# Reading a minibinder's interface with an NAD-dependent epimerase/dehydratase

The surface this binder covers is a patchwork of helices and loops, rich in aromatic side chains and prolines, on an NAD-dependent epimerase/dehydratase domain-containing protein. The binder is a helical, 77-residue miniprotein. All structures and binding effects here are computed, and none is a laboratory measurement.

Target sequence: MRVFVTGATGFIGMPTVRELIAAGHEVLGLARSDEGAQSLAAIGAEVQRGALEDLDSLQKGAAASDAVIHFAFIHDWSNFLASCETDRRAIEAIGSALAGSNKPFLATGGLAGLAPPGQLATEKDVIPSDFPFPRVSEQTTLALIPQGIRASVVRLPQVHDRARQGLITPLIETFRQNGACVYVGDGSNLWPAAHVLDVARLYRLAIEKGATDTAWHAVAEEGVAMRDIVETLGRRLDLPVRSILPDEAPTFFGRFAMFAGFDMRASSELTRQVLGWEPTGPGLIADLAQLKVVD

Starting binder: SAKMTVEDLLAIKKVLEDEDPDPEEVVKLVIEFLEYEENDDDDDDDDDGMKALKMDLLKRFTRIFRKHPEHFAPLFQ

Backbone model:
């Protein structure tokens, strides 16, 4: 297939482009910059110049392709509402170019808030239609199905290698600055995880399947305890490890205190069964034990 | 975005003093607060009272998020 990929130069996007090309697909990657375009060309992808804000570039790339994978999202808290709106419009523009085509469209979602507190989230859990958050990427994508598009979503955990580990990455910097690694309470809250190369393979399997009305869970580990994460970091960084009270978290973490105590456990049992997806990469703790430290 | 005044922050605090504030309103307020905090180039100009008020709001948001993670966890995917 010829696959149009937004976010193609990003942390998950670039490995997915490589995975697709290695499997014999052609890739058209969206690139905002000359550096991004050069990086994509160097690995054998074709380039669509543009940006998420450039709706014509998205429609052009989608119309030129057999399938679309949409990774791009602007993670900028200084403009969070604007970023959410940009993503919604980007998804709708891609959808307008694919309308009536029955072509696969695979976008990215999250795992948080799918299940009641303390329960394991599954692929059958649905985001409520009256969802209060302005980030509506999954809902907007799935709303394309009645328009004759084979749309589905991949729900991401903490995606990791030895350099980056999702929401853990900013916590690591905070720990280094403070000279201590901390967890809240007993640190029993669970964070799901998957290696970036396993996630890239899941996107390939999902786009090749072309199924609709299915969420895919990119979860290799259903939940890694925050205490284990923090103790591993303490050993790797040679820093003391401490438990802190919940009310101390904002003083230590600032705004990251709002998520440091969440339990986001999730299953990928249905995804593995339907796609034949088998994670083979290192676990989160193994990557953190070998964390690349830039001094 | 426009800078928040002490009056704006106190208005947020009043909403968060409710035992079970409306989740949609809490989401709106935390986004406005976090965008304000990220854009505040002049945070060095804050006096001790303003810093204490900002920390109090952060503590209140954190407590609400821990009580109702299903309403607020999606903010931090």
């Amino acid at each position: 297939m010829r696959v149009f990929v937004t976010g193609a130069t990003g942390f998950i996007g670039m490995p997915t482009v490589r995975e697709l090309i290695a499997a014999g697909h052609e890739v058209l990657g969206l690139a905002r910059s000359d550096e991004g375009a050069q990086s994509l060309a160097a690995i054998g992808a074709e380039v669509q110049r543009g940006a998420l804000e450039d709706l014509d570039s998205l429609q052009k790339g989608a119309a030129a392709s057999d399938a679309v994978i949409h990774f791009a999202f602007i993670h900028d808290w200084s403009n969070f509402l604007a970023s959410c709106e940009t993503d919604r419009r980007a998804i709708e523009a891609i959808g307008s170019a694919l309308a009536g085509s029955n072509k696969p469209f695979l976008a990215t979602g999250g795992l948080a808030g799918l299940a009641p507190p303390g329960q394991l989230a599954t692929e059958k859990d649905v985001i409520p239609s009256d969802f209060p958050f302005p980030r509506v990427s999954e809902q907007t994508t799935l709303a394309l199905i009645p328009q004759g598009i084979r749309a589905s979503v991949v729900r991401l955990p903490q995606v990791h290698d030895r350099a980056r580990q999702g929401l853990i990455t900013p916590l690591i910097e905070t720990f280094r600055q403070n000279g201590a690694c901390v967890y809240v309470g007993d640190g029993s809250n669970l964070w799901p995880a998957a290696h970036v190369l396993d996630v890239a393979r899941l996107y390939r399997l999902a786009i090749e399947k072309g199924a609709t009305d299915t969420a895919w869970h990119a979860v290799a580990e259903e939940g890694v305890a925050m205490r284990d994460i923090v103790e591993t970091l303490g050993r790797r960084l040679d820093l003391p490890v401490r438990s802190i009270l919940p009310d101390e978290a904002p003083t230590f973490f600032g705004r990251f205190a709002m998520f440091a105590g969440f339990d986001m456990r999730a299953s990928s049992e249905l995804t593995r069964q339907v796609l034949g997806w088998e994670p083979t990469g290192p676990g989160l703790i193994a990557d953190l034990a070998q964390l690349k430290v830039v001094d | 975005s426009a800078k928040m005044t002490v009056e704006d922050l106190l208005a947020i605090k009043k909403v968060l003093e409710d035992e079970d504030p409306d989740p949609e309103e809490v989401v709106k307020l935390v986004i406005e607060f976090l965008e304000y905090e990220e854009n505040d180039d002049d945070d060095d100009d804050d006096d001790d009272g303003m810093k204490a008020l900002k920390m109090d709001l952060l503590k209140r948001f954190t407590r609400i998020f821990r009580k109702h993670p299903e309403h607020f966890a999606p903010l931090f995917q």

Each design mutates the current lead, meaning the best binder so far, beginning with this one. Residues belong to the binder unless assigned to the target.

## 1. Positions 37, 38, 66 and 71

With Glu37 to Leu, Glu38 to Ala, Arg66 to Trp and His71 to Lys, the predicted interface is better than the starting binder's. In helix 3, Arg66 meets only target Pro246. Trp66 adds target Val184, Ala249 and Gly261 and hydrogen-bonds to the target backbone at Ala257 and Met258. That broad ring plausibly offsets the loss of Glu38's salt bridge to target Arg255, though no mutation is tested alone. All four carry forward.

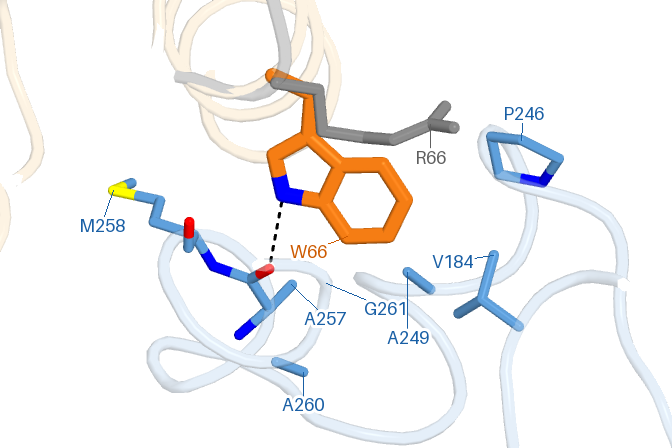
Arg66 to Trp near target Val184, Pro246 and Ala249, with the old side chain gray, the new one orange and target residues blue. Throughout, dashed lines are the polar contacts of just the one model drawn; the text follows the consensus of the predictions, so the two can differ.

## 2. Positions 63, 65 and 75

The variant with Arg63 to Phe, Phe65 to Gly and Leu75 to Glu is predicted to perform far worse than the current lead. It finds no reliable binding position, so explanations are tentative. It gives up Arg63's salt bridge to target Asp247, removes the ring lying against target Met258 and Phe262, and puts a charge where Leu75 meets target aromatics.

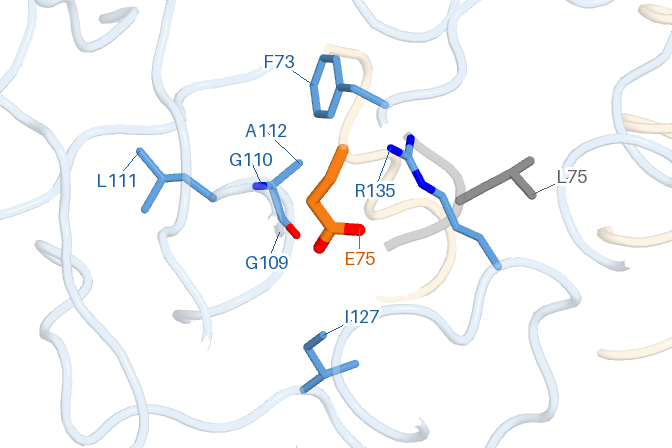
Leu75 to Glu, overlaid on the earlier pose, near target Leu111, Ala112 and Arg135.

## 3. Positions 34 and 65

Leu34 to Gln with Phe65 to Val probably binds tighter than the current lead, by prediction. In helix 2, Gln34 keeps leucine's contacts with target Trp77 and Met258, while its amide adds hydrogen bonds to target Arg255, including its backbone. The smaller Val65 still reaches target Met258 and Phe262. This pair becomes the current lead.

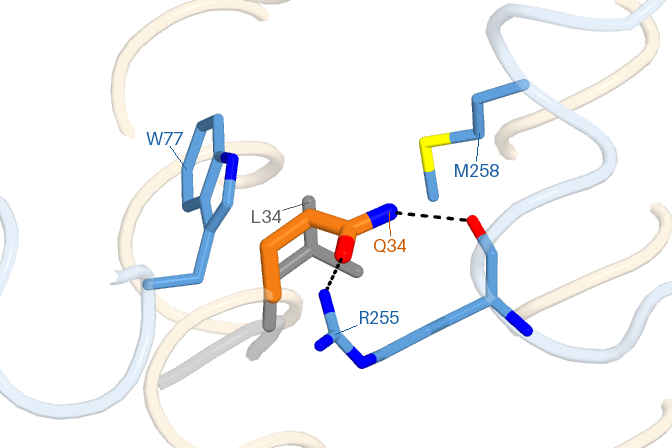
Leu34 to Gln beside target Trp77, Arg255 and Met258.

## 4. Positions 24, 65, 71 and 76

Together, Glu24 to Ser, Val65 to Ile, Lys71 to Phe and Phe76 to Leu may make the binder far less potent in the model. In helix 4, Phe76 nestles among target Trp77, Met258, Phe259 and Phe262. Leu76 loses the first two and shifts toward target Ala112 and Leu167. Since Ile65 keeps its partners and positions 24 and 71 contribute little contact, the missing ring is the likeliest cause.

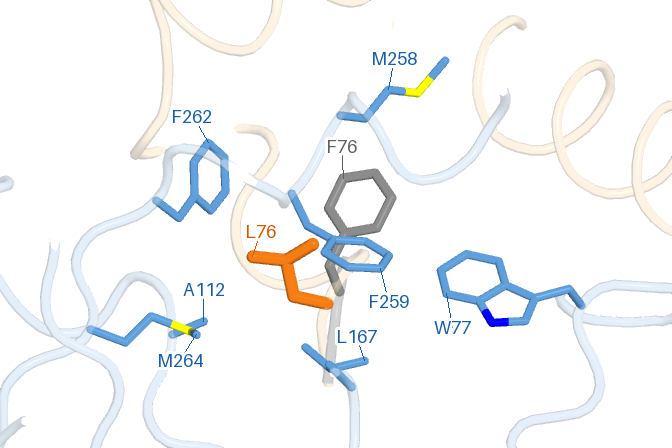
Phe76 to Leu among target Trp77, Leu167, Met258, Phe259 and Phe262.

## 5. Positions 59, 62, 73 and 75

Taking the current lead as baseline, Lys59 to Phe, Thr62 to Asn, Ala73 to Tyr and Leu75 to Tyr sharply lower predicted affinity. No convincing complex emerges. Ala73 normally sits against target Ala112 and Phe262, and Leu75 against target Trp77, so two tyrosines may crowd this stretch.

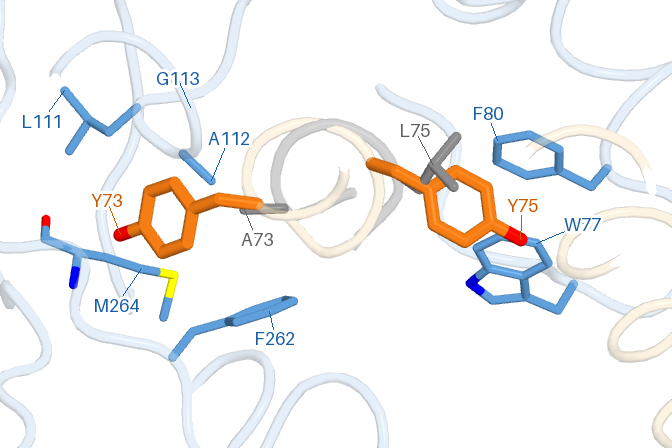
Ala73 to Tyr and Leu75 to Tyr, overlaid on the earlier pose, near target Trp77, Ala112 and Phe262.

## 6. Positions 58, 72, 76 and 77

For Leu58 to Glu, Phe72 to Ile, Phe76 to Tyr and Gln77 to His, the predicted interface is far worse than the current lead's. The binder's placement is too uncertain to read contacts. Glu58 brings charge to leucine's site against target Pro250, Gly254 and Arg255, and Tyr76 brings a hydroxyl to a nonpolar cluster. Either could be costly.

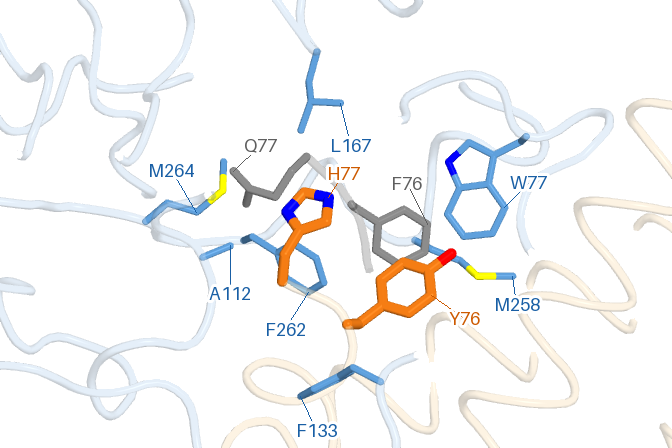
Gln77 to His and Phe76 to Tyr, overlaid on the earlier pose, near target Trp77, Met258 and Phe262.

## 7. Positions 24 and 70

The Glu24 to Lys, Glu70 to Arg variant performs on par with the current lead in the predictions. Glu70 only grazes the target, whereas the longer Arg70 hydrogen-bonds to the backbone of target Gly113 and Leu114. Lys24 reaches target Phe131 and Pro132, while Leu75 loses a backbone hydrogen bond to target Arg135. The added contacts bring no clear gain, and neither mutation is kept.

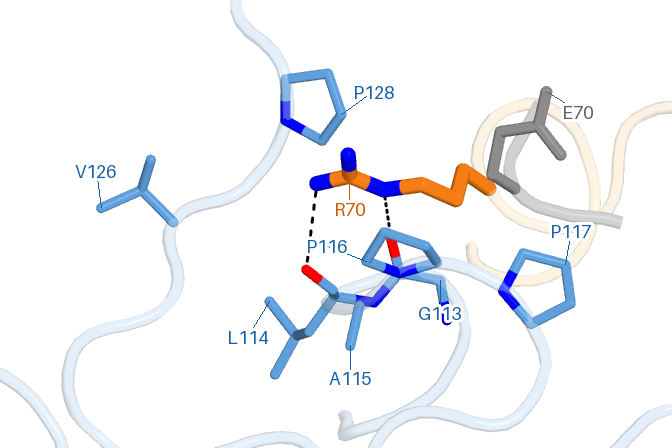
Glu70 to Arg along the target loop from Gly113 to Pro117.

## 8. Positions 66 and 75

Trp66 to Val with Leu75 to Glu is expected to bind far more loosely than the current lead. Valine holds none of tryptophan's contacts, and Gln34 loses a hydrogen bond to target Arg255. Glu75 gains a salt bridge to target Arg135, but among target Trp77, Phe80 and Phe133, where shedding water from a carboxylate is probably expensive.

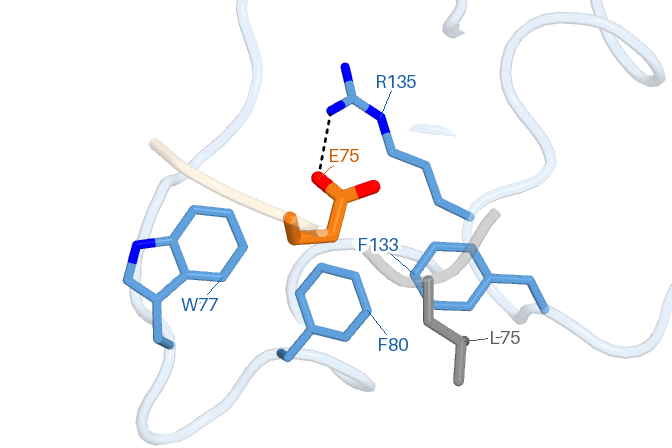
Leu75 to Glu near target Trp77, Phe80, Phe133 and Arg135, with the old binder overlaid on the new pose.

## 9. Positions 31, 34, 65 and 70

Ile31 to Val, Gln34 to Leu, Val65 to Phe and Glu70 to Gly may leave the modelled binder less potent than the current lead. Reversing design 3 removes Gln34's hydrogen bonds, and Phe65 now meets only target Met258. The shorter Val31 keeps target Phe80 and Leu81 but loses Pro134. These losses may add up.

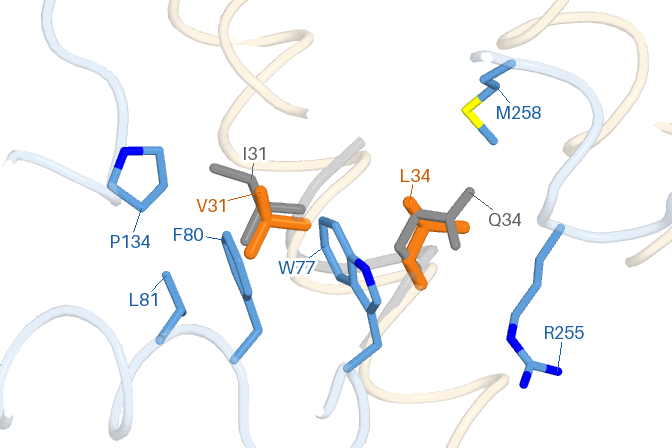
Ile31 to Val and Gln34 to Leu near target Phe80, Leu81, Pro134 and Arg255.

## 10. Positions 65, 75 and 76

Against the current lead, Val65 to Ala, Leu75 to Val and Phe76 to Asn greatly reduce computed affinity. Ala65 keeps its partners and Val75 still meets target aromatics. Asn76, however, loses target Met258, Phe259 and Phe262, suggesting that a small polar amide suits this greasy site poorly.

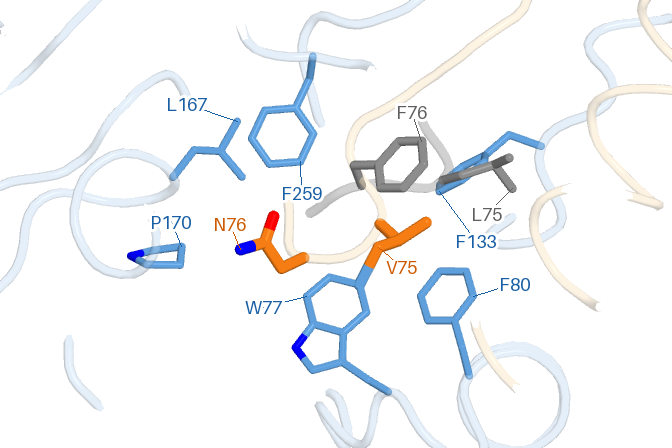
Phe76 to Asn and Leu75 to Val near target Trp77, Phe80 and Phe259, with the old binder overlaid on the new pose.

## 11. Positions 23, 27 and 70

Pro23 to Leu, Val27 to Gln and Glu70 to Arg give a predicted interface better than the current lead's. Leu23 makes a steady contact with target Phe131, which proline lacks. Gln27 keeps valine's contact with that ring and adds a hydrogen bond to the backbone of target Pro132. Arg70 repeats its hydrogen bonds from design 7, a tie, hinting that the helix 2 mutations matter here. All three carry forward.

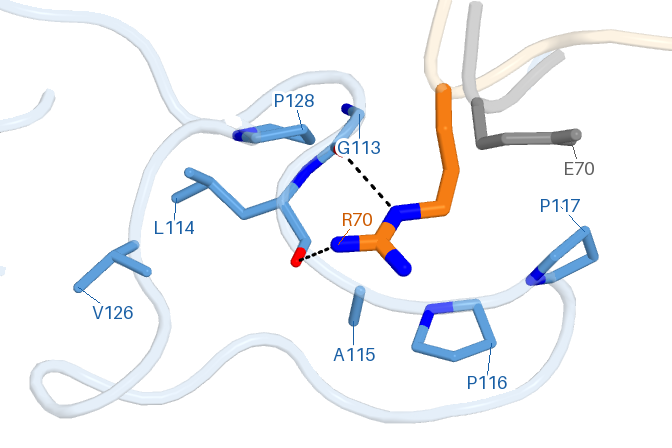
Glu70 to Arg beside target Gly113, Leu114, Ala115 and Pro116.

## 12. Positions 31 and 37

The variant with Ile31 to Met and Leu37 to Gln is predicted to perform worse than the current lead. Met31 still meets target Phe80, Leu81 and Pro134, and Gln37 still meets target Arg255, so their own contacts don't explain it. Gln34 does lose a hydrogen bond to that arginine, which may contribute.

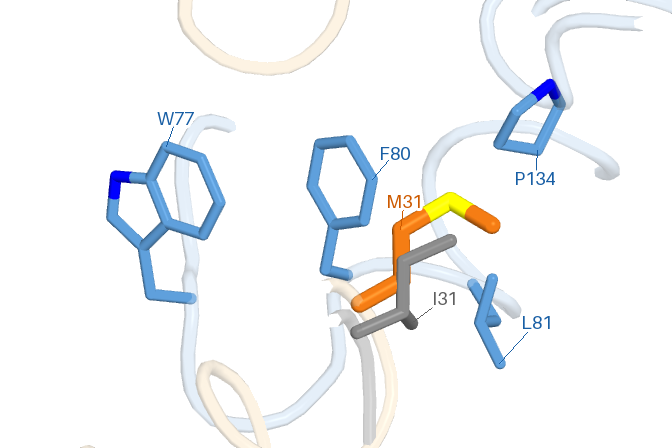
Ile31 to Met against target Phe80, Leu81 and Pro134.

## 13. Positions 35 and 59

Glu35 to Gly with Lys59 to Glu is probably indistinguishable from the current lead in predicted binding. Glycine gives up hydrogen bonds to the backbone of target Phe80 and Leu81, and Asn39 loses one to target Ser78. Perhaps water replaces these bonds cheaply. Position 59 meets target Pro250 with either charge. The current lead stays.

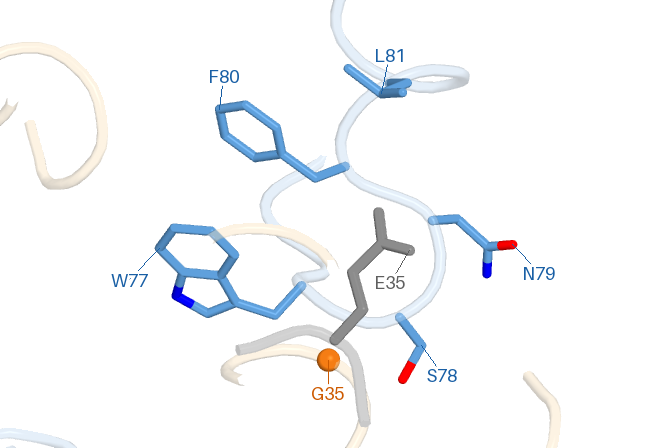
Glu35 to Gly beside the target stretch from Trp77 to Leu81.

## 14. Positions 66, 73, 76 and 77

Trp66 to Leu, Ala73 to Trp, Phe76 to Arg and Gln77 to Arg may render the binder far less potent, according to the model. No dependable binding arrangement appears. Plausible causes include losing Trp66's broad contact, adding bulk at 73 and placing a charge in Phe76's nonpolar site.

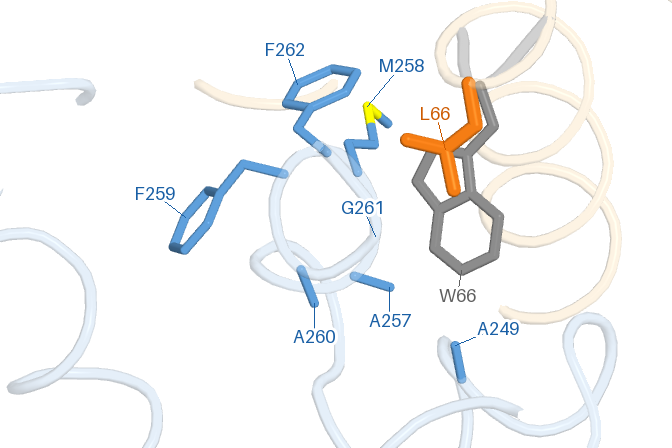
Trp66 to Leu, overlaid on the earlier pose, near target Ala249, Ala257, Met258 and Gly261.

## 15. Positions 31, 35, 63 and 77

Relative to the current lead, Ile31 to Glu, Glu35 to Leu, Arg63 to His and Gln77 to Leu steeply lower predicted affinity. Charged Glu31 loses the nonpolar target Phe80 and Leu81, Leu35 loses glutamate's hydrogen bonds, and His63 loses the salt bridge to target Asp247. Leu77's new contacts with target Ala112, Leu167 and Met264 apparently cannot compensate.

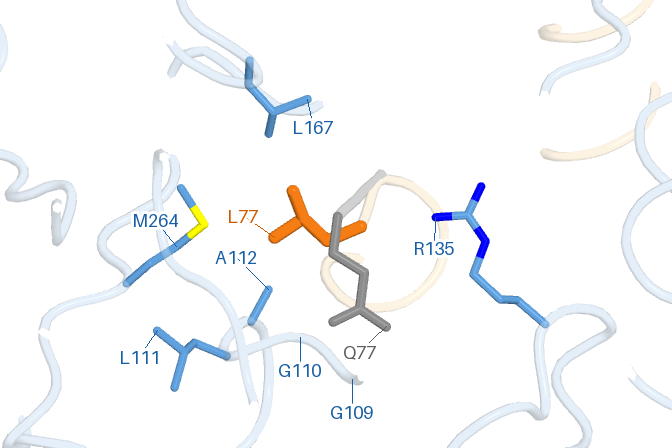
Gln77 to Leu near target Ala112, Arg135, Leu167 and Met264.

## 16. Positions 37 and 76

With Leu37 to Val and Phe76 to Leu, the predicted interface is far worse than the current lead's. Val37 still meets target Arg255, but Gln34 loses a hydrogen bond there. As in design 4, Leu76 leaves target Trp77 and Met258, strengthening the inference that this site needs phenylalanine's flat ring.

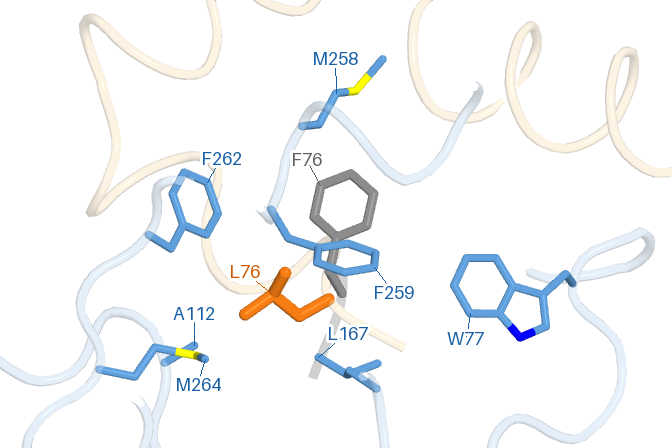
Phe76 to Leu near target Trp77, Met258, Phe259 and Met264.

## What this target wants

The best binder is design 11, which also carries the mutations from designs 1 and 3. It is predicted to bind far better than the start, with a confidently modelled interface.

Final sequence: SAKMTVEDLLAIKKVLEDEDPDLEEVQKLVIEFQEYLANDDDDDDDDDGMKALKMDLLKRFTRIVWKHPRKFAPLFQ

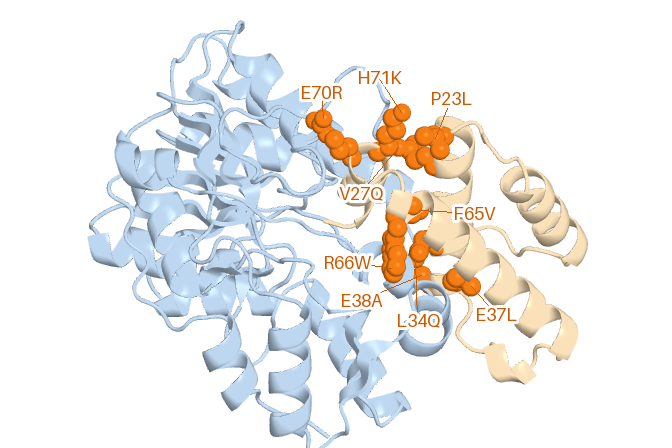
The final complex, with the target pale blue, the binder pale orange and side chains that differ from the start as orange spheres.

The predictions favor two aromatic anchors: Phe76 among target Trp77, Met258, Phe259 and Phe262, and Trp66 across target Val184, Pro246 and Ala249. Around them, they favor nonpolar Ile31, Leu58 and Leu75, compact Val65 and Ala73, and Leu23 against target Phe131.

The favored polar groups have specific partners: Gln34 with target Arg255, Arg63 with target Asp247, and Gln27 and Arg70 with the target's loop backbone. Positions 24, 35 and 59 look more tolerant.

Because mutations come in groups, each preference is an inference. Still, the predictions argue against replacing either anchor, adding bulk at 73, or putting charge at 31, 58, 75 or 76.